# Fitting a minibinder to a biotin carboxyl carrier protein

The binder covers a surface of strands and loops where hydrophobic side chains lie among exposed backbone groups and a few charges. This surface belongs to the biotin carboxyl carrier protein subunit of acetyl-CoA carboxylase from Bacteroidota.

Target sequence: MEKENTPDIANDNFISLNVEETVYKTRSNKMHDRRKSYEPHNPFLLKSFMPGNIPEVFVKKGDEVKEGDKLLILEAMKMKNLIIAPFDAKVKSVNVKTGAIVPKNHVLIELKK

Starting binder, 63 residues with two helices: MSDDDEEEFHRAMEKLQDRYSDLFEELAKKAGDGSPEAKRAHAELHARYQKDMIELARRFMNS

This is the structural model for those sequences.
Amino acid sequence: MEKENTPDIANDNFISLNVEETVYKTRSNKMHDRRKSYEPHNPFLLKSFMPGNIPEVFVKKGDEVKEGDKLLILEAMKMKNLIIAPFDAKVKSVNVKTGAIVPKNHVLIELKK
Amino acid sequence: MSDDDEEEFHRAMEKLQDRYSDLFEELAKKAGDGSPEAKRAHAELHARYQKDMIELARRFMNS
């Protein structure tokens, strides 16, 4: 069970590590050259307006939503509050899972146009 | 939309969220017993919150 000195060694001496490093370095160079800060398409941070729990989440990262589409439910003080998209957007991230307990002003979902 | 318009949009939406967060907190203090009136008031505040967010977003997209 030799794991070195041949090109197909998975011990990450040469081949595996080089391939992974090459991909990583290529991405780093592209990110460095492209400077996302030039385009301030910062996501809108949709925050909790009360402490509560999240009984249901309707979306996941990468989903496209239209104004009015269901995003999640925030249950606070025995009342279920359906949170909808305030504008047409793409879901950049969902920062909570079903069953989560959140404080007031917790970022629930990040939206981008 | 320009960079300044997008930043202003985010700032306006964030202020709106903060304002309503305070309003919900005040209502929760009054509605501690969970009466039908308290639940209706909460539902009305939530509906207004969502309407205001949509209207604010539309003004930025349509301006």
């Amino acid at each position: 069970m030799e794991k070195e000195n041949t090109p197909d060694i998975a011990n990450d001496n040469f081949i595996s590590l080089n391939v992974e490093e090459t991909v990583y370095k290529t991405r780093s160079n592209k990110m460095h050259d492209r400077r996302k800060s030039y385009e301030p398409h910062n996501p809108f941070l949709l925050k909790s307006f009360m402490p509560g729990n999240i009984p249901e989440v309707f979306v996941k990262k990468g989903d496209e939503v239209k104004e009015g589409d269901k995003l999640l439910i925030l249950e606070a003080m025995k009342m279920k509050n359906l949170i909808i998209a305030p504008f047409d957007a793409k879901v950049k991230s969902v920062n909570v899972k079903t069953g989560a307990i959140v404080p007031k002003n917790h970022v629930l979902i990040e939206l981008k146009k | 939309m320009s960079d300044d318009d997008e930043e202003e949009f985010h700032r306006a939406m964030e202020k709106l969220q903060d304002r309503y967060s305070d309003l919900f907190e005040e209502l929760a203090k009054k509605a501690g017993d969970g009466s039908p009136e308290a639940k209706r008031a909460h539902a009305e505040l939530h509906a207004r919150y969502q309407k205001d967010m949509i209207e604010l977003a539309r003004r930025f997209m349509n301006s």

Every complex here is modelled and every outcome predicted, not measured. Each mutant makes swaps in the incumbent, the best binder so far, and is compared with it.

## Mutant 1

Do histidine 46 to valine and alanine 57 to leucine weaken or strengthen binding?

Prediction: They weaken it greatly. No reliable pose emerges. Valine may be too short to replace His46 against target Phe49, Asn81 and Leu82, or leucine may crowd target Phe87.

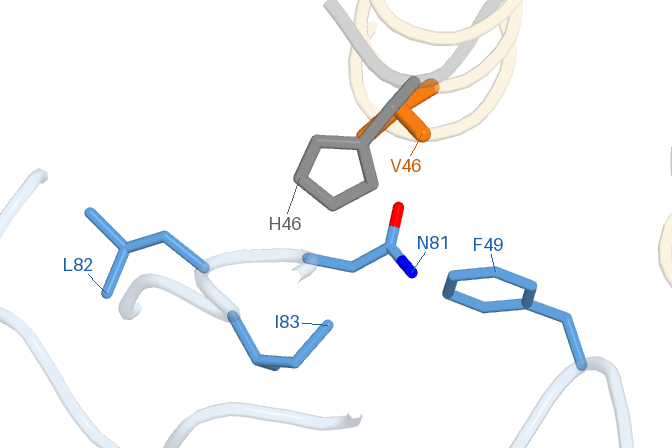
Histidine 46 to valine, old side chain gray and new orange, with target Phe49, Asn81, Leu82 and Ile83 in blue. Only one of the repeated predictions is pictured each time, with dashes for its possible hydrogen bonds; the text follows the consensus of the predictions, so the two can differ.

## Mutant 2

Judge glutamate 14 to leucine with histidine 46 to phenylalanine: does binding drop?

Prediction: No, it climbs, and both swaps are kept. Leu14 trades a salt bridge with target Lys47 for packing against it. Phe46 gives up a hydrogen bond to the target's Leu82 backbone but keeps histidine's neighbours and adds Ile83, suggesting that this patch suits a nonpolar ring.

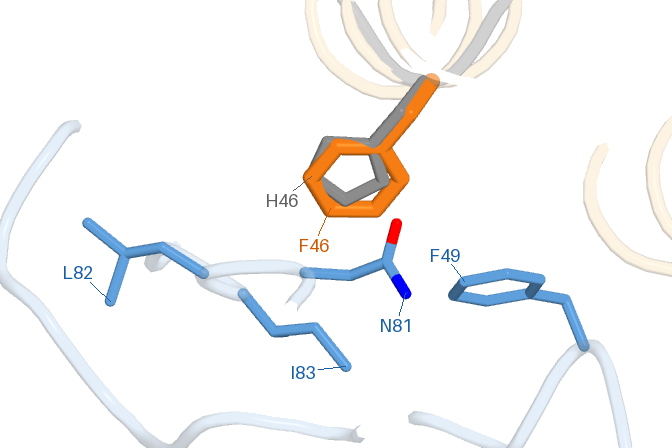
Histidine 46 to phenylalanine beside target Phe49, Asn81, Leu82 and Ile83.

## Mutant 3

Weaker or stronger: the binder with phenylalanine 9 to methionine and alanine 28 to tyrosine?

Prediction: Stronger, and both carry forward. Met9 still rests on target Phe87. Tyr28 spans target Met50 and Met77, where alanine reaches only Met77. Aromatic rings pack well against methionine, which may explain the gain.

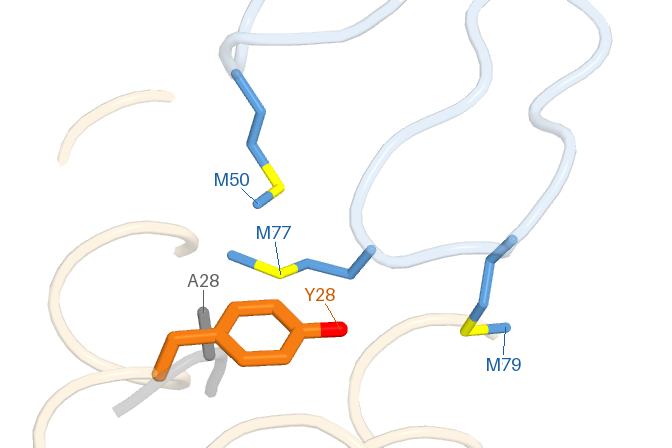
Alanine 28 to tyrosine beside target Met50, Met77 and Met79.

## Mutant 4

Might methionine 53 to isoleucine and isoleucine 54 to phenylalanine make a weaker binder?

Prediction: Yes, a weaker one. Position 53 moves from target Phe44 to Pro86, and Phe54 adds target Ile84 and Ala85, while binder His10 loses its hydrogen bond to target Asn42. Wider contact in one place may disturb the fit elsewhere.

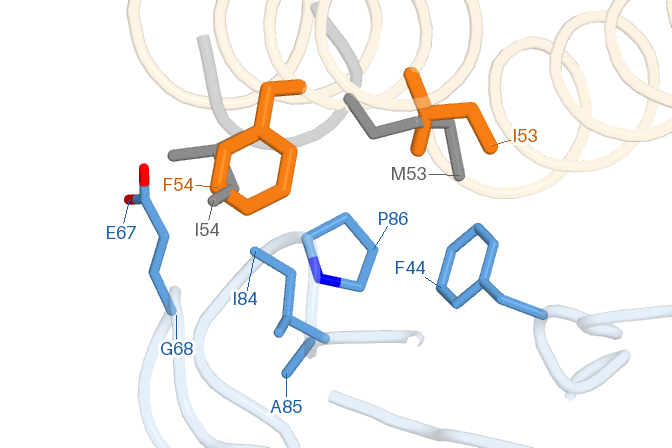
Methionine 53 to isoleucine and isoleucine 54 to phenylalanine near target Phe44, Ile84 and Pro86.

## Mutant 5

Do phenylalanine 24 to tyrosine and tyrosine 28 to glutamate loosen or tighten the association?

Prediction: They loosen it sharply. Tyr24 retains target Phe49 and Met50, but Glu28 leaves target Met77 and only grazes Met50. A charge probably suits these methionines poorly, though the added hydroxyl at 24 could also cost something.

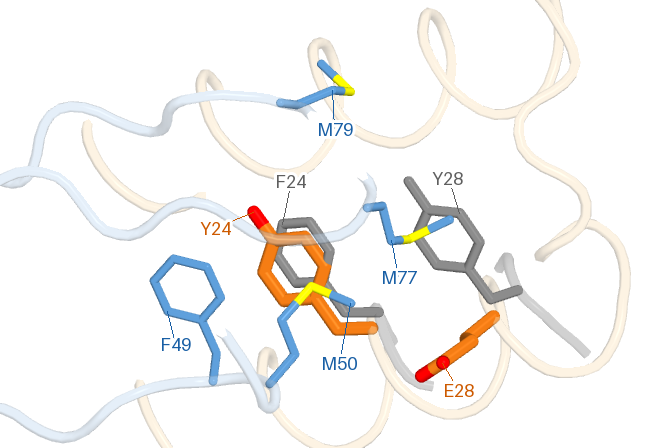
Phenylalanine 24 to tyrosine and tyrosine 28 to glutamate near target Phe49, Met50 and Met77.

## Mutant 6

Consider leucine 14 to phenylalanine, phenylalanine 24 to leucine and methionine 61 to tryptophan: does binding drop?

Prediction: Yes, steeply. Phe14 exchanges target Phe44 and Leu45 for Lys47. Positions 24 and 61 keep their partners, but binder Met9 and Met13 lose target Phe87 and Pro86 respectively, perhaps displaced by the bulky tryptophan.

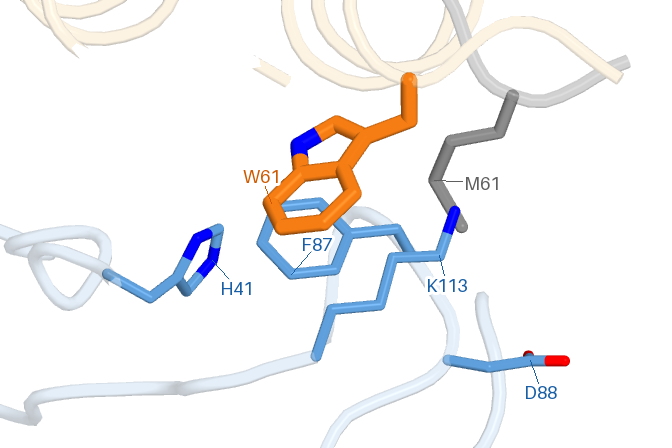
Methionine 61 to tryptophan beside target Phe87 and Lys113.

## Mutant 7

Weaker or stronger: aspartate 3 to proline with methionine 53 to valine?

Prediction: Much weaker. Position 3 lets go of target Pro40. Val53 sits on target Pro86 instead of Phe44, and binder Met13 loses its hold on that proline. A short, branched side chain may fit here less well than flexible methionine.

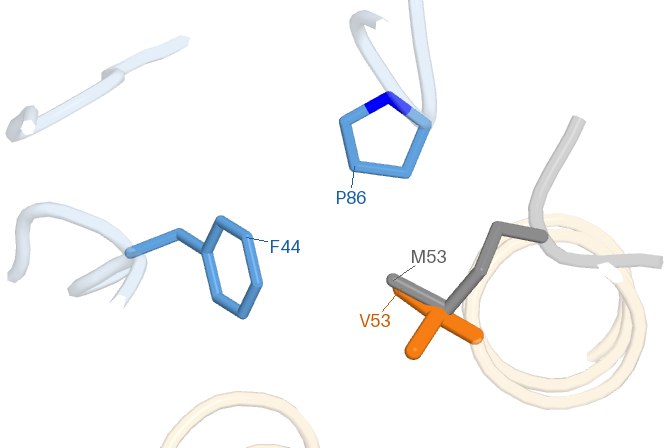
Methionine 53 to valine with target Phe44 and Pro86.

## Mutant 8

Could you tell me whether phenylalanine 24 to arginine and methionine 53 to lysine weaken the binder?

Prediction: Yes, severely. The binder has no dependable placement. Both swaps put charges where the incumbent meets hydrophobic target residues (Phe49 and Met50 for position 24, Phe44 for 53), and burying those charges is probably costly.

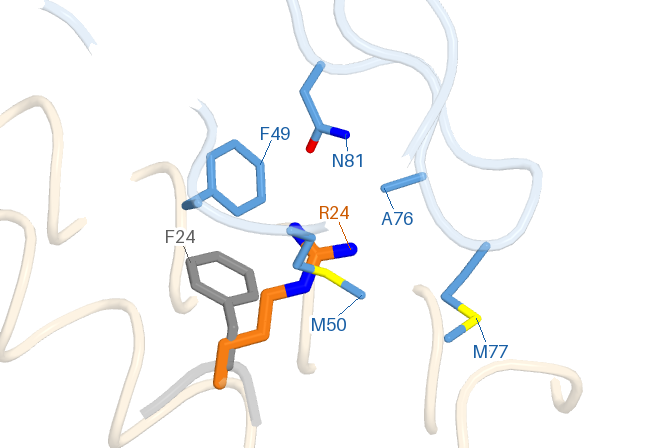
Phenylalanine 24 to arginine, overlaid on the incumbent's pose, near target Phe49 and Met50.

## Mutant 9

Do aspartate 4 to tryptophan and lysine 39 to glutamate weaken or strengthen binding?

Prediction: They do neither, so the incumbent stays. Position 4 goes from no steady contact to merely brushing target Arg35. Glu39 lies against target Met79 as lysine does, suggesting that charge matters little there.

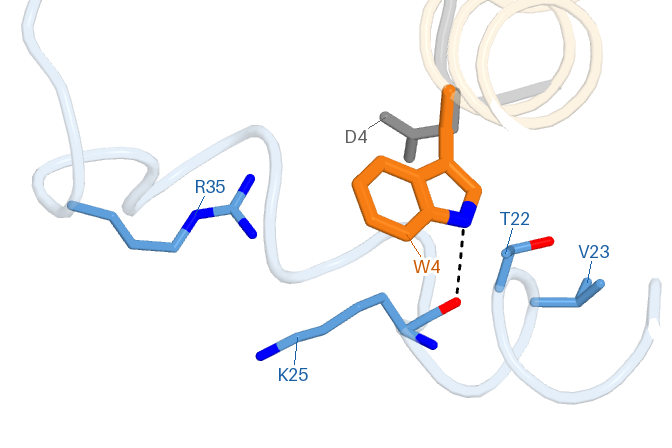
Aspartate 4 to tryptophan near target Arg35, with the old binder overlaid on the new pose.

## Mutant 10

Judge glutamate 7 to tyrosine, histidine 10 to isoleucine and phenylalanine 46 to leucine: does binding fall?

Prediction: No, it holds steady, and the incumbent remains. Positions 7 and 10 lose hydrogen bonds to target Asn42, but Tyr7 leans on that residue and Ile10 reaches target Phe87. The smaller Leu46 loses target Leu82 and Ile83. Gains and losses may cancel.

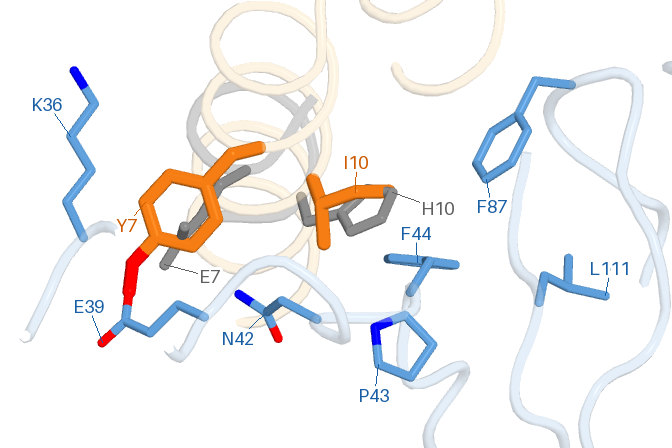
Glutamate 7 to tyrosine and histidine 10 to isoleucine near target Asn42, Phe44 and Phe87.

## Mutant 11

Weaker or stronger: glutamate 7 to arginine, histidine 10 to serine and aspartate 33 to valine?

Prediction: Stronger, and all three join the incumbent. Arg7 lies along target Asn42 in place of a hydrogen bond, and Ser10 bonds to the backbone of target Pro43 instead of Asn42. Binder Glu6 and Met9 take over target Phe44 from Leu14 and Met53. In the binder's loop, Val33 gains a nonpolar contact with target Met77. Any of these could contribute.

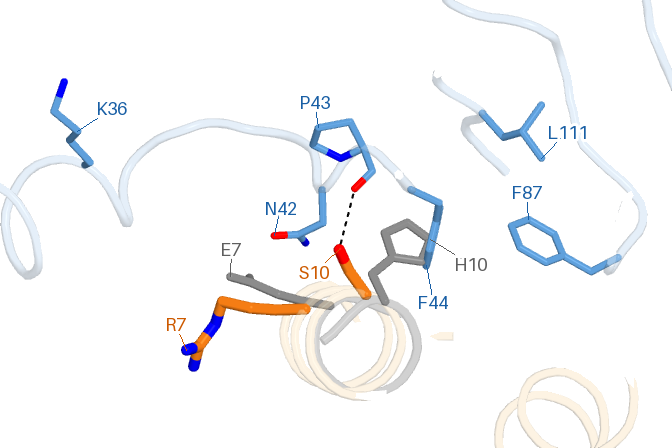
Glutamate 7 to arginine and histidine 10 to serine near target Asn42, Pro43 and Phe44.

## Mutant 12

Might serine 21 to glycine and glutamine 50 to leucine make a weaker binder?

Prediction: Not weaker, just about equivalent, and neither is kept. Hydrogen bonds to the backbone of target Phe49 and Leu82 disappear. Possibly in compensation, Gly21's backbone bonds to target Lys104, and Leu50 offers target Ile84 a greasier partner.

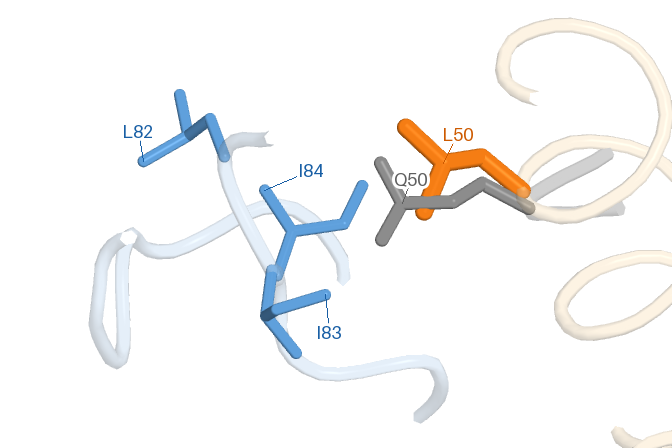
Glutamine 50 to leucine beside target Leu82, Ile83 and Ile84.

## Mutant 13

Do aspartate 18 to tryptophan, serine 21 to tyrosine and lysine 39 to histidine weaken or strengthen the association?

Prediction: They weaken it greatly. Trp18 forfeits a salt bridge with target Lys47, and Tyr21 a hydrogen bond to target Phe49, while His39 stays on target Met79. The binder shifts, suggesting too little room for the two large rings.

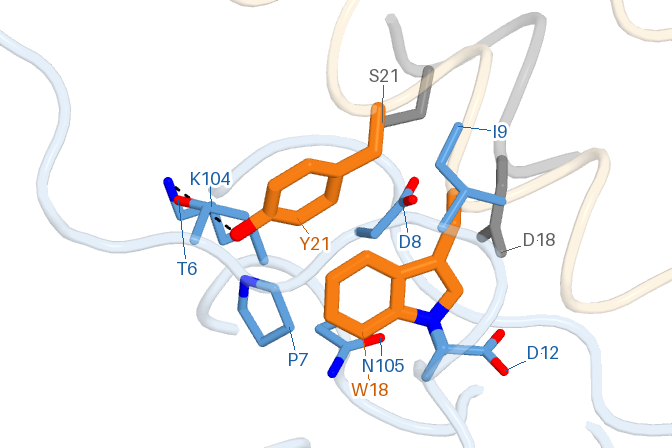
Aspartate 18 to tryptophan and serine 21 to tyrosine near target Lys104 and Asn105.

## Mutant 14

Take methionine 1 to glutamate with glutamine 17 to aspartate: does binding drop?

Prediction: Yes, it drops. Position 1 has no lasting contact either way. Gln17 hydrogen-bonds to the backbone of target Leu45 and Lys47, whereas Asp17 loses both and the binder docks differently. Aspartate's shorter reach and lack of a side-chain donor are likely reasons.

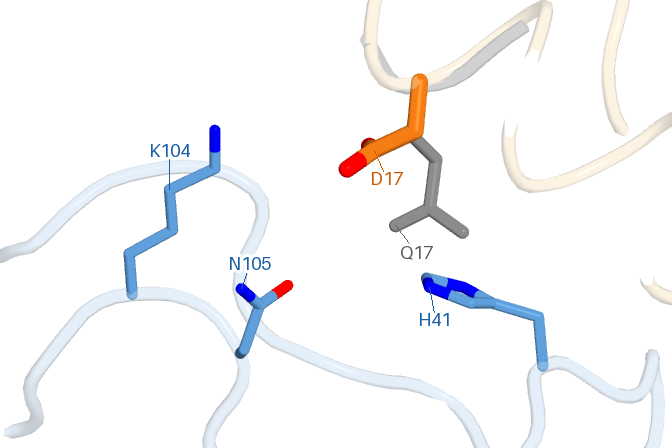
Glutamine 17 to aspartate near target His41, Lys104 and Asn105, with the old binder overlaid on the new pose.

## Mutant 15

Weaker or stronger: methionine 9 to glutamate with arginine 58 to leucine?

Prediction: Far weaker. Glu9 abandons target Phe44 and Phe87, Leu58 touches Phe87 instead of forming a salt bridge with target Glu67, and the pose moves. Lost hydrophobic cover, lost charge pairing or both could be responsible.

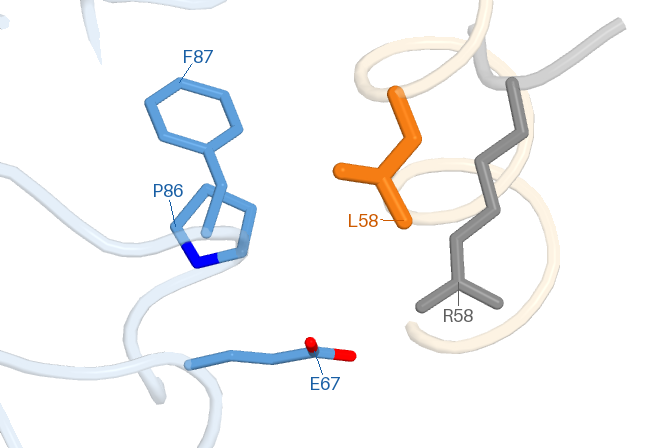
Arginine 58 to leucine near target Glu67 and Phe87, with the old binder overlaid on the new pose.

## Mutant 16

Would methionine 9 to phenylalanine, serine 10 to histidine and tyrosine 28 to alanine give a weaker binder?

Prediction: Yes, a weaker one. With these starting residues restored, positions 9 and 10 lose target Phe44, the hydrogen bond to target Pro43 goes, and position 28 loses target Met50. This supports the incumbent's three residues as a group.

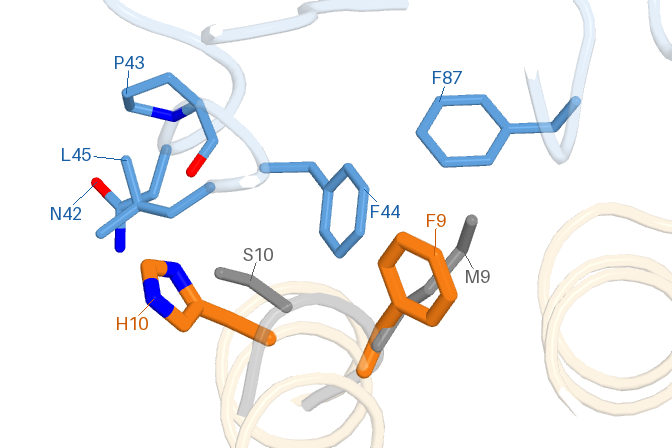
Methionine 9 to phenylalanine and serine 10 to histidine near target Pro43, Phe44 and Phe87.

## Mutant 17

Do aspartate 3 to proline, leucine 14 to glutamate and tyrosine 49 to phenylalanine weaken or strengthen binding?

Prediction: Neither, and none is adopted. Pro3 preserves a backbone hydrogen bond to target Asn42. Glu14 leaves target Lys47 and only skims Leu45, while binder Phe49 settles more closely on the target's own Phe49. This tolerance hints that positions 46 and 53 matter more than 14 and 3 in mutants 2 and 7.

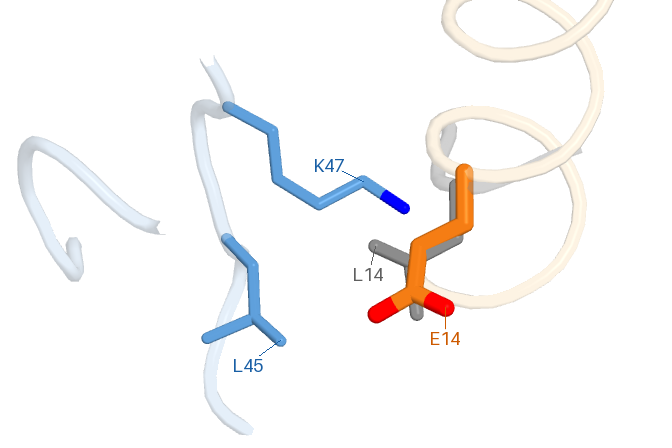
Leucine 14 to glutamate beside target Leu45 and Lys47.

## Which design comes out best?

Mutant 11, which also carries the swaps of mutants 2 and 3, is predicted to bind far better than the start, with a confidently modelled interface.

Final sequence: MSDDDEREMSRAMLKLQDRYSDLFEELYKKAGVGSPEAKRAHAELFARYQKDMIELARRFMNS

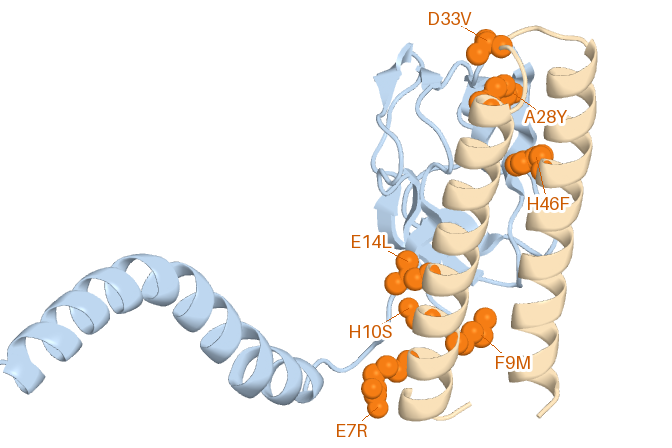
The final complex, target pale blue and binder pale orange, with side chains that differ from the start as orange spheres.

## What does this target want from a binder?

Because the swaps come in groups, preferences at single positions are inferences. The predictions favor hydrophobic cover: binder Phe24 and Phe46 around target Phe49, binder Tyr28 and Val33 against target Met77, and binder methionines 9, 13, 53 and 61 across target Phe44, Pro86 and Phe87.

Among polar contacts, they favor binder Gln17 bonding to the target's backbone, small residues at 10 and 21, and salt bridges from binder Asp18 and Arg58 to target Lys47 and Glu67.

They disfavor charges at binder positions 9, 24, 28 and 53, valine or isoleucine at 53, and possibly valine at 46 or extra bulk at 18, 21, 54, 57 and 61. Positions 3, 4, 14, 39, 49 and 50 each accept at least one alternative with little predicted change.